Side-chain replacements in a nanobody designed against a bacterial DUF4258 protein

The target was a bacterial protein containing DUF4258, a domain of unknown function. The site lay mainly on two helical stretches and the loop following the first, and it presented a mixture of aliphatic, small polar and acidic side chains. All structures and effects on binding described here were computed, and none was tested by experiment.

Target sequence: MKAPKLGRQELLNRVSLALTTGEYRILPHARQRCSERDVSLPDIEVVLEQGHHVPRRDRYDERLFNWSYCFEGQSVDGMPLRVIVAFEGWMLVVTVVRLGGGLEG

Starting nanobody sequence: QVQLQESGGGSVQAGGSLKLSCAASGRTSNLLSMGWFRQAPGQDREFVATILRSGNANYADSVKGRFTISRDNAKNTGYLQMNSLKPEDTAVYYCAARLLGSSITGPRGLYWGQGTQVTVSS

Folding the sequences together gives this model.
Amino acid sequence: MKAPKLGRQELLNRVSLALTTGEYRILPHARQRCSERDVSLPDIEVVLEQGHHVPRRDRYDERLFNWSYCFEGQSVDGMPLRVIVAFEGWMLVVTVVRLGGGLEG
Amino acid sequence: QVQLQESGGGSVQAGGSLKLSCAASGRTSNLLSMGWFRQAPGQDREFVATILRSGNANYADSVKGRFTISRDNAKNTGYLQMNSLKPEDTAVYYCAARLLGSSITGPRGLYWGQGTQVTVSS
């Protein structure tokens, strides 16, 4: 049976709490994308803090056996980014996409 | 590095109010979050409230509706307004803060103040 999708308010609360407590980690795929696209940890954090949830891009991720949630916003330097997160106790950053560069993760 | 100094603690009768402040100094330009935790004698430190630079706040269930967290980003100061206080709110309250880009994940990556005592008499 699939894990239930988080409602909007609970999702925002979990993201906010994870950013505060530091209970999040960048998964290997997302880490590789950050290296390839010159995206730093502060860039990810700012998008999750100040960006917006894009519900139409939320997906059930079969590798995680849970939902992933899409946030979009601007990096520290104003570059548009998409950050995909999921939850397994801690918040997981599943992938990062630099928008406007034509590549999606 | 960031240093945090709490103030505003004290003694109050049940039903009363207190406002805690937490002044941050040092490298505060990257201050992502400020928050409050508390520790009663013989218990583990527990989360109370947190607030991000954006103003997004989160609260422990035990304090929702009674406590309000806020921050003044220009002053690098966080506040915790505590209303309708109960004896079970008695604890040392610790300010905590997290910087953008901290390489240390989890609670070990937080900066902590020294704590301020709050005592609520029945």

Residues are numbered sequentially along each chain, not by an antibody scheme, and belong to the nanobody unless assigned to the target. In the starting model, all three binding loops (CDR1, CDR2 and CDR3) converged on target T20. CDR2 also gathered around target E49, CDR3 reached target G22, E45, V46 and W90, and framework residue F47 rested on target L17. Each variant was made from, and compared with, the baseline, meaning the best design up to that point. Replacements were carried forward only where stated.

The CDR2 replacement T50I was predicted to be harmful. T50 had both packed against and hydrogen-bonded to target T20, whereas isoleucine, which has no hydroxyl, only packed against target S16 and T20. Elsewhere, S33 gained a hydrogen bond to target T20, R98 bonded to the backbone of target L19, and T105 met target G22. L52, however, lost target L19, and G106 lost its backbone bond to target G22. The larger side chain may have unsettled the surrounding fit.

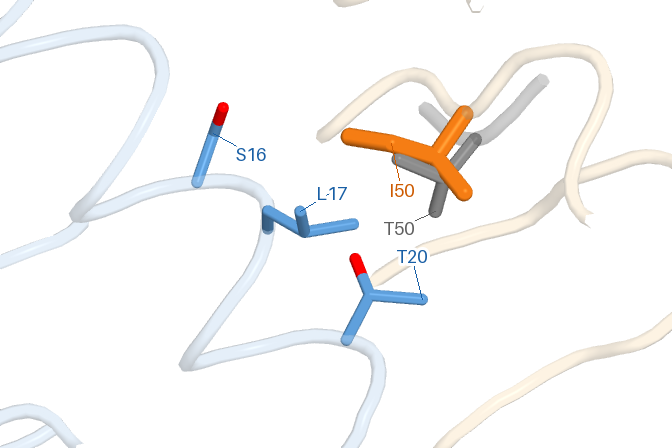
T50I is shown beside target S16, L17 and T20, with the old side chain in gray, the new one in orange and target residues in blue. These views use one predicted model apiece and draw its polar contacts as dashes; the text follows the consensus of the predictions, so the two can differ.

A variant combining R53S in CDR2 with T105I in CDR3 came out behind in the prediction. R53 had lain against target E49 and formed a salt bridge with it. Serine kept the backbone hydrogen bond and added a side-chain bond, but gave up the packing and the charge pairing. I105 rested on target W90 as threonine had, so the visible losses were at position 53, although this pair alone could not assign the cost.

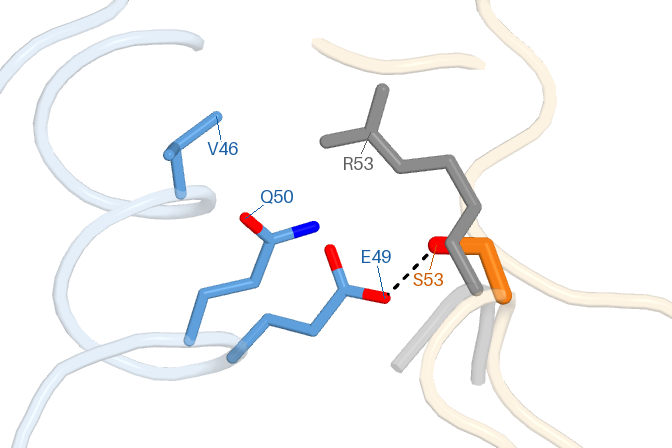
R53S is shown with target V46, E49 and Q50.

R53S on its own was also predicted to be deleterious. The same exchange of contacts took place at target E49, suggesting that a short, neutral hydroxyl side chain did not make up for a long, positive one beside this carboxylate.

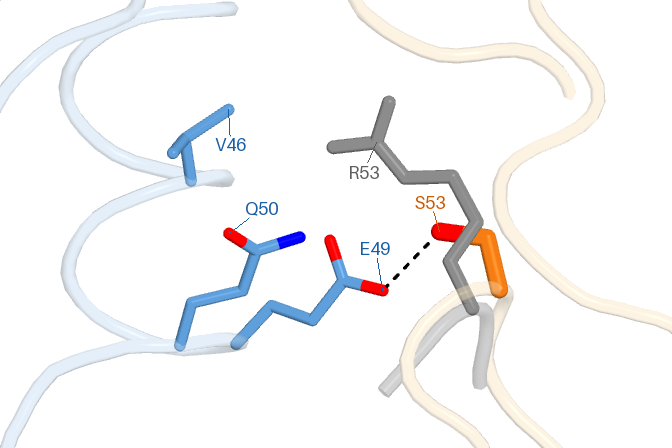
The single replacement R53S is shown near target V46, E49 and Q50.

Together, L52F in CDR2 and G101V in CDR3 were predicted to be strongly harmful. L52 had sat among target S16, L19 and E49, and the backbone of G101 had bonded to target E45. The variant could not be placed reliably on the target, so its contacts were unknown. An aromatic ring might have crowded the leucine's space, or valine might have resisted a backbone shape open to glycine.

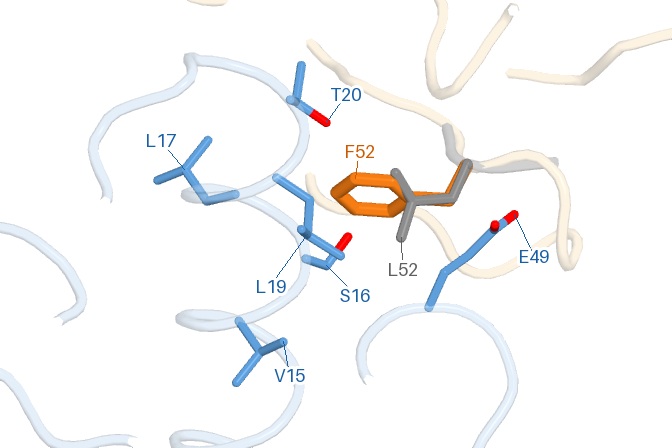
L52F is shown near target S16, L19, T20 and E49, with the variant superimposed on the baseline pose.

With G106S in CDR3, the design fell behind the baseline in the prediction. Glycine had made a main-chain hydrogen bond with the backbone of target G22, while serine held no lasting contact. R98 gained a salt bridge to target E45 and a bond to the backbone of target L19, apparently without compensating. The close approach to the target's loop probably depended on glycine's small size or flexibility.

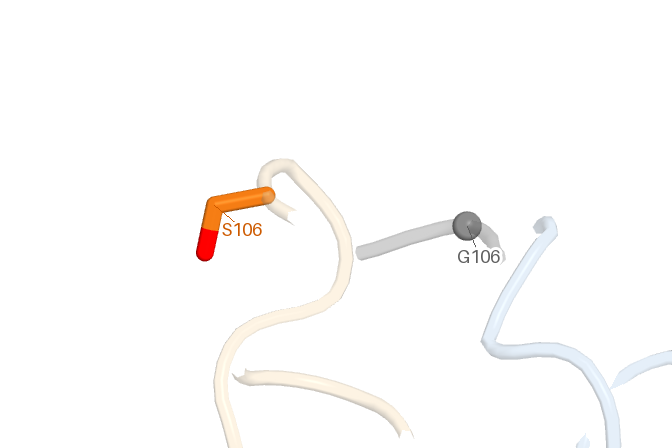
G106S is shown with the old binder superimposed on the new pose and no target residue near enough to draw.

Pairing R53Y with T105I was predicted to be highly deleterious. No dependable complex emerged to compare with the earlier contacts at target E49 and W90. T105I had been compatible with a defined pose alongside serine, which cast suspicion on the bulky, uncharged tyrosine, though R53Y was not examined alone.

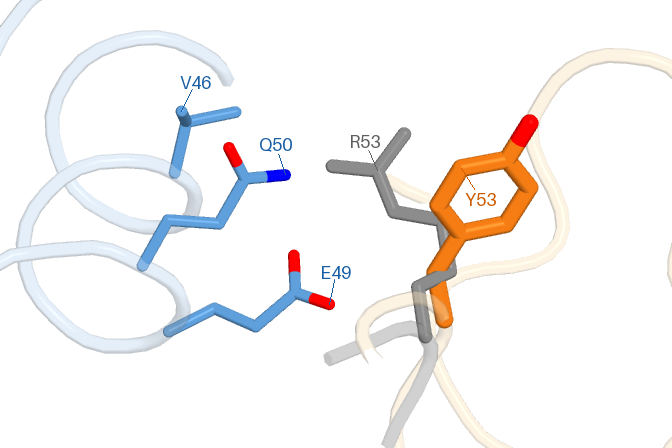
R53Y is shown with target V46, E49 and Q50.

The replacement R53H came out behind in the prediction. Histidine preserved only the backbone hydrogen bond to target E49. Being shorter than arginine and mostly uncharged at neutral pH, it was presumably unable to supply the packing and the salt bridge.

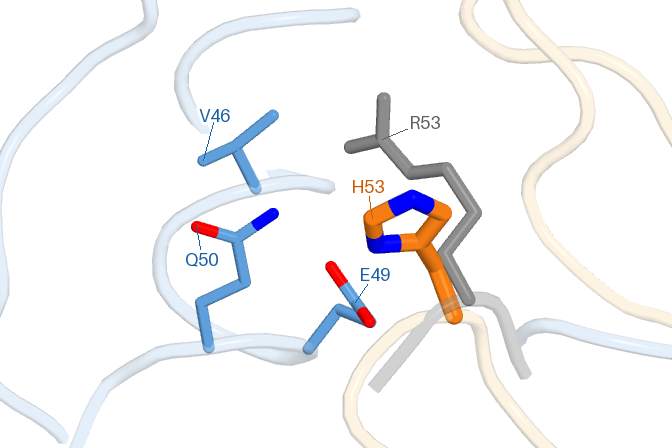
R53H is shown beside target V46, E49 and Q50.

Shortening a CDR2 side chain through L52V was predicted to be harmful. Valine still touched target S16 and E49 but no longer reached target L19. The extra length of leucine therefore appeared useful for making this hydrophobic contact.

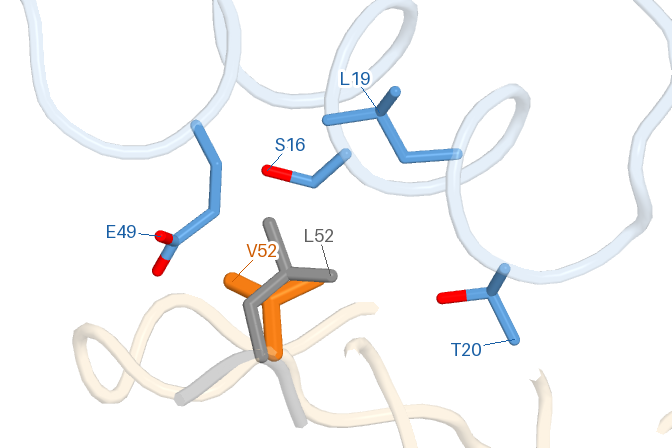
L52V is shown among target S16, L19, T20 and E49.

In CDR3, P107A was predicted to be deleterious. Proline had only grazed target T21 and E23, and alanine grazed target T21 alone, a difference that explained little. T50 also lost its hydrogen bond to target T20, so the rigid proline may have acted indirectly by shaping the loop.

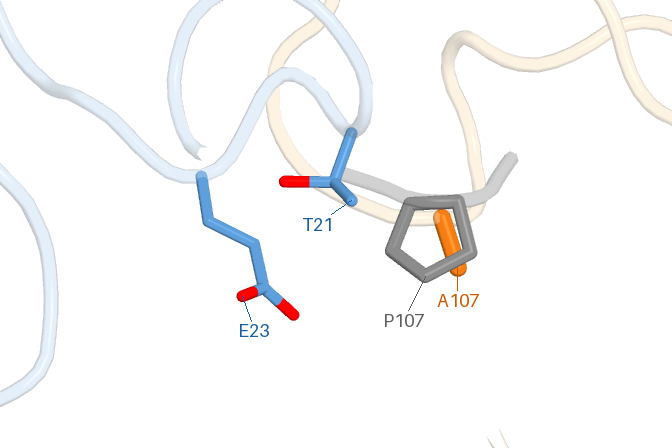
P107A is shown next to target T21 and E23.

The R53P variant came out far behind in the prediction. It had no trustworthy binding pose. Proline lacks both the charge of arginine and a backbone NH, and it restricts the main chain. It may thus have disrupted even the backbone bond to target E49 that serine and histidine had retained.

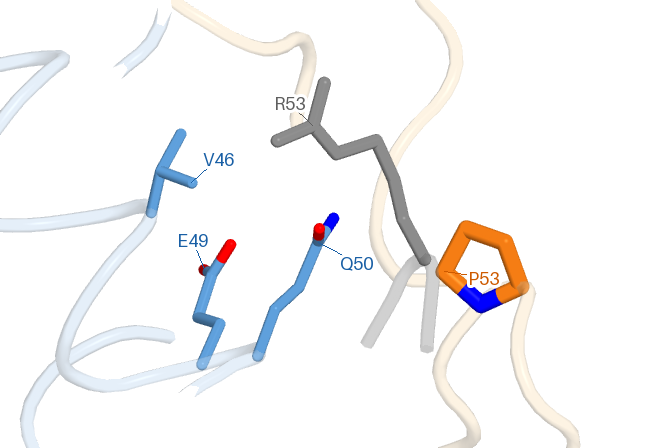
R53P is shown with target V46, E49 and Q50.

S33R, in CDR1, was predicted to be very harmful. The small serine had been tucked against target T20, and with arginine the model settled on no reliable arrangement. A plausible cause was a lack of room for a long, charged side chain in the middle of the interface.

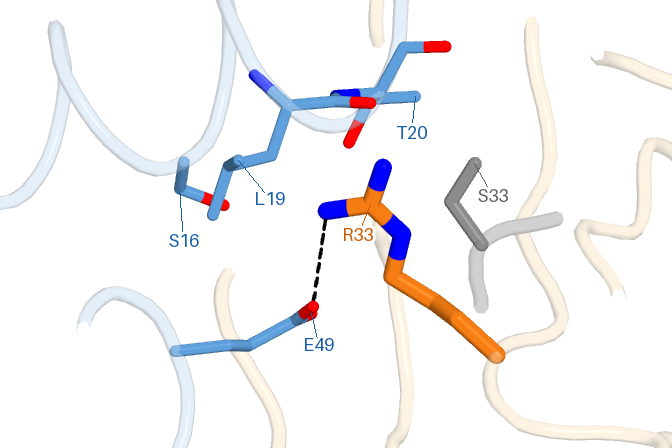
S33R is shown near target S16, L19, T20 and E49.

The adjacent replacements T105S and G106S left the design behind in the prediction. Neither serine kept a steady hold on the target, so the packing on target W90 and the backbone bond to target G22 were both absent. Because G106S had been unfavorable alone, any separate effect of T105S remained unclear.

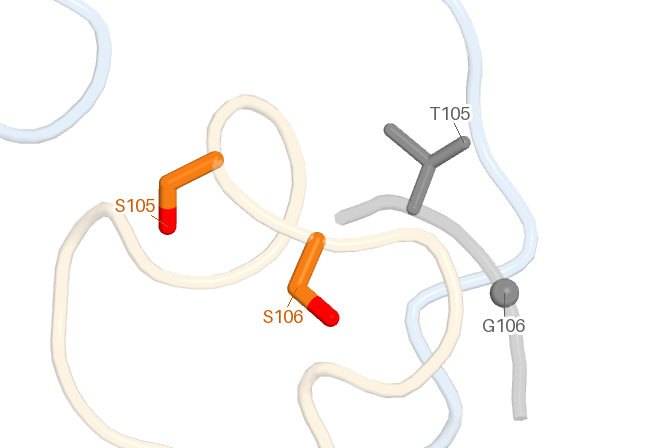
T105S and G106S are shown with the old binder superimposed on the new pose and no target residue within drawing range.

L32I in CDR1, combined with L52Y, was predicted to be strongly deleterious. Both leucines had packed against target L19 and E49, and the variant's position on the target was too uncertain to interpret. The result resembled that of the variant containing L52F and was consistent with limited space at position 52, but each aromatic residue had been accompanied by another replacement.

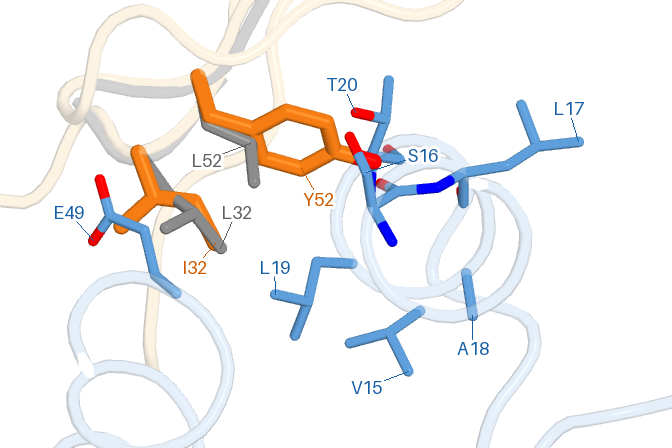
L32I and L52Y are shown near target S16, L19, T20 and E49, with the variant overlaid on the baseline pose.

A variant carrying S33N and the CDR3 replacement R98V fell far behind in the prediction. S33 and R98 had both contacted target T20, with R98 extending to target G22, and no credible pose remained afterward. Added bulk at position 33, lost reach at position 98, or both could have been responsible.

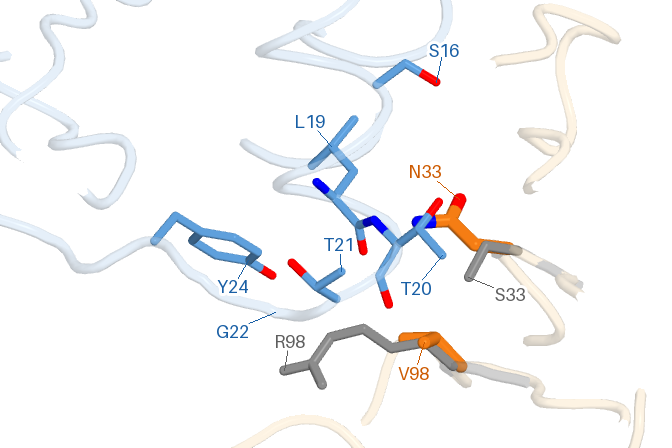
S33N and R98V are shown near target L19, T20, T21 and G22, with the variant overlaid on the baseline pose.

R53S together with N56Y, both in CDR2, was predicted to be strongly beneficial, and this variant became the baseline. N56 had only brushed target S16 and E49. Tyrosine packed against target L12 and S16 and hydrogen-bonded to target Q9 and N13, its ring and hydroxyl suiting a helix face that offered both nonpolar surface and amide groups. S53 again bonded to target E49 without a salt bridge. In addition, L32 reached target E45, L100 reached target P42, and S33 gained a hydrogen bond to target T20. Since R53S alone had been unfavorable, the gain was attributable to N56Y. Whether tyrosine would have done better still beside R53 was not examined.

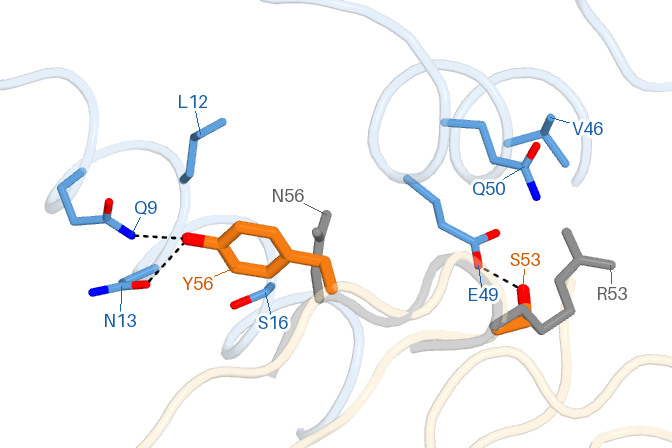
R53S and N56Y are shown with target Q9, L12, N13, S16 and E49.

The CDR3 replacement L110M was predicted to be helpful and was carried forward with S53 and Y56. Leucine had scarcely reached target T20 and T21, whereas methionine packed against both. Its longer, unbranched side chain probably adapted better to the surface of these threonines at the end of the helix.

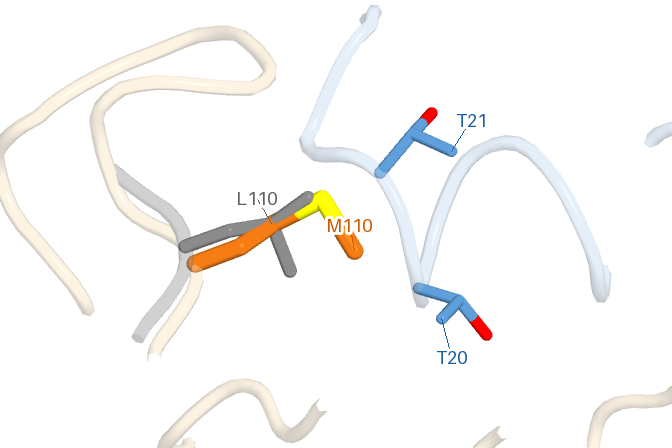
L110M is shown beside target T20 and T21.

Against this baseline, L32R with Y56F came out far behind in the prediction. The complex could not be modeled with confidence. L32 had packed against target L19, E45 and E49, and arginine may have fitted that space poorly despite the nearby acids. Phenylalanine lacked the hydroxyl that had allowed Y56 to bond to target Q9 and N13. The two effects could not be separated.

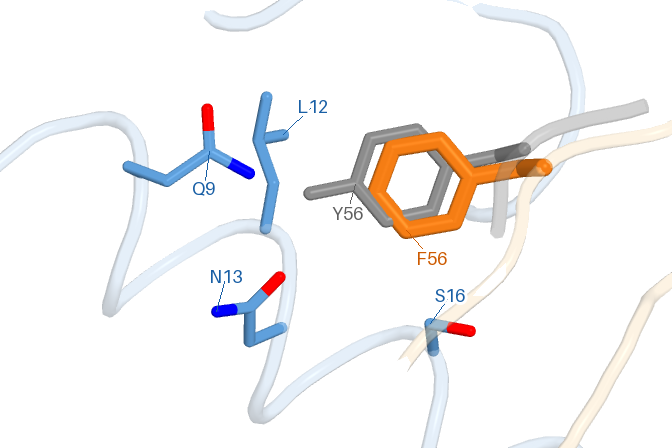
Y56F is shown with target Q9, L12, N13 and S16.

N58V in CDR2, together with the reversion M110L, was predicted to be very harmful. N58 had packed against target N13 and hydrogen-bonded to its backbone and to target S16. Valine touched target N13 and L17 but made no such bonds, and L110 only skimmed target T20. T50 regained its hydrogen bond to target T20 as S33 lost its own. The drop exceeded the earlier gain from L110M, suggesting that the polar contacts of N58 also mattered.

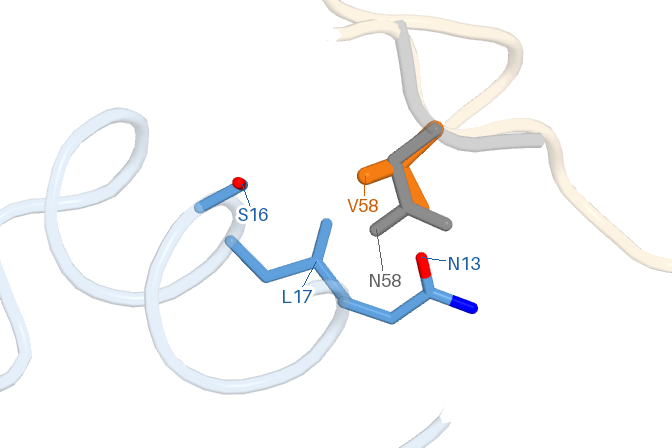
N58V is shown near target N13, S16 and L17.

The best design overall carried R53S, N56Y and L110M. It came out far ahead of the starting nanobody in the prediction, and its interface was modeled with confidence.

Final nanobody sequence: QVQLQESGGGSVQAGGSLKLSCAASGRTSNLLSMGWFRQAPGQDREFVATILSSGYANYADSVKGRFTISRDNAKNTGYLQMNSLKPEDTAVYYCAARLLGSSITGPRGMYWGQGTQVTVSS

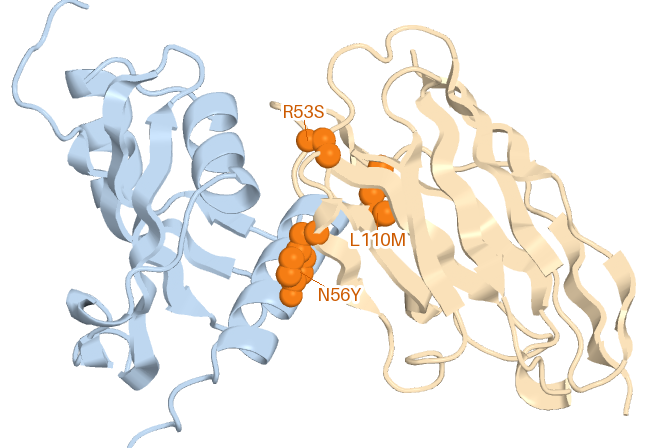
The whole final complex is shown with the target in pale blue, the nanobody in pale orange and the side chains that differ from the start as orange spheres.

Overall, the predictions favored a binder that covered the target helix from Q9 to T21 with both packing and hydrogen bonds. This called for a hydroxyl-bearing aromatic residue, tyrosine, at position 56, a polar amide at 58 and a long, flexible methionine at 110, while F47 covered target L17. Around target T20, the favored arrangement kept small hydroxyl side chains at 33 and 50 and the long R98. Leucines at 32 and 52 spanned target L19 and E49, and L100 and the backbone of G101 engaged the target helix around E45. Target E49 was also held by backbone hydrogen bonds from positions 53 and 54. At 53, arginine was preferred among the single replacements compared, although serine sufficed alongside Y56. G106 and P107 suited the target loop at G22 and E23.

The predictions argued against proline at 53, arginine at 33, isoleucine at 50, a shorter side chain at 52, and loss of the glycine or proline in the 106–107 pair. With less certainty, because the evidence came from paired replacements, they also disfavored aromatic residues at 52, tyrosine at 53, departures from L32, R98 and G101, and removal of the hydrogen-bonding groups at 56 and 58.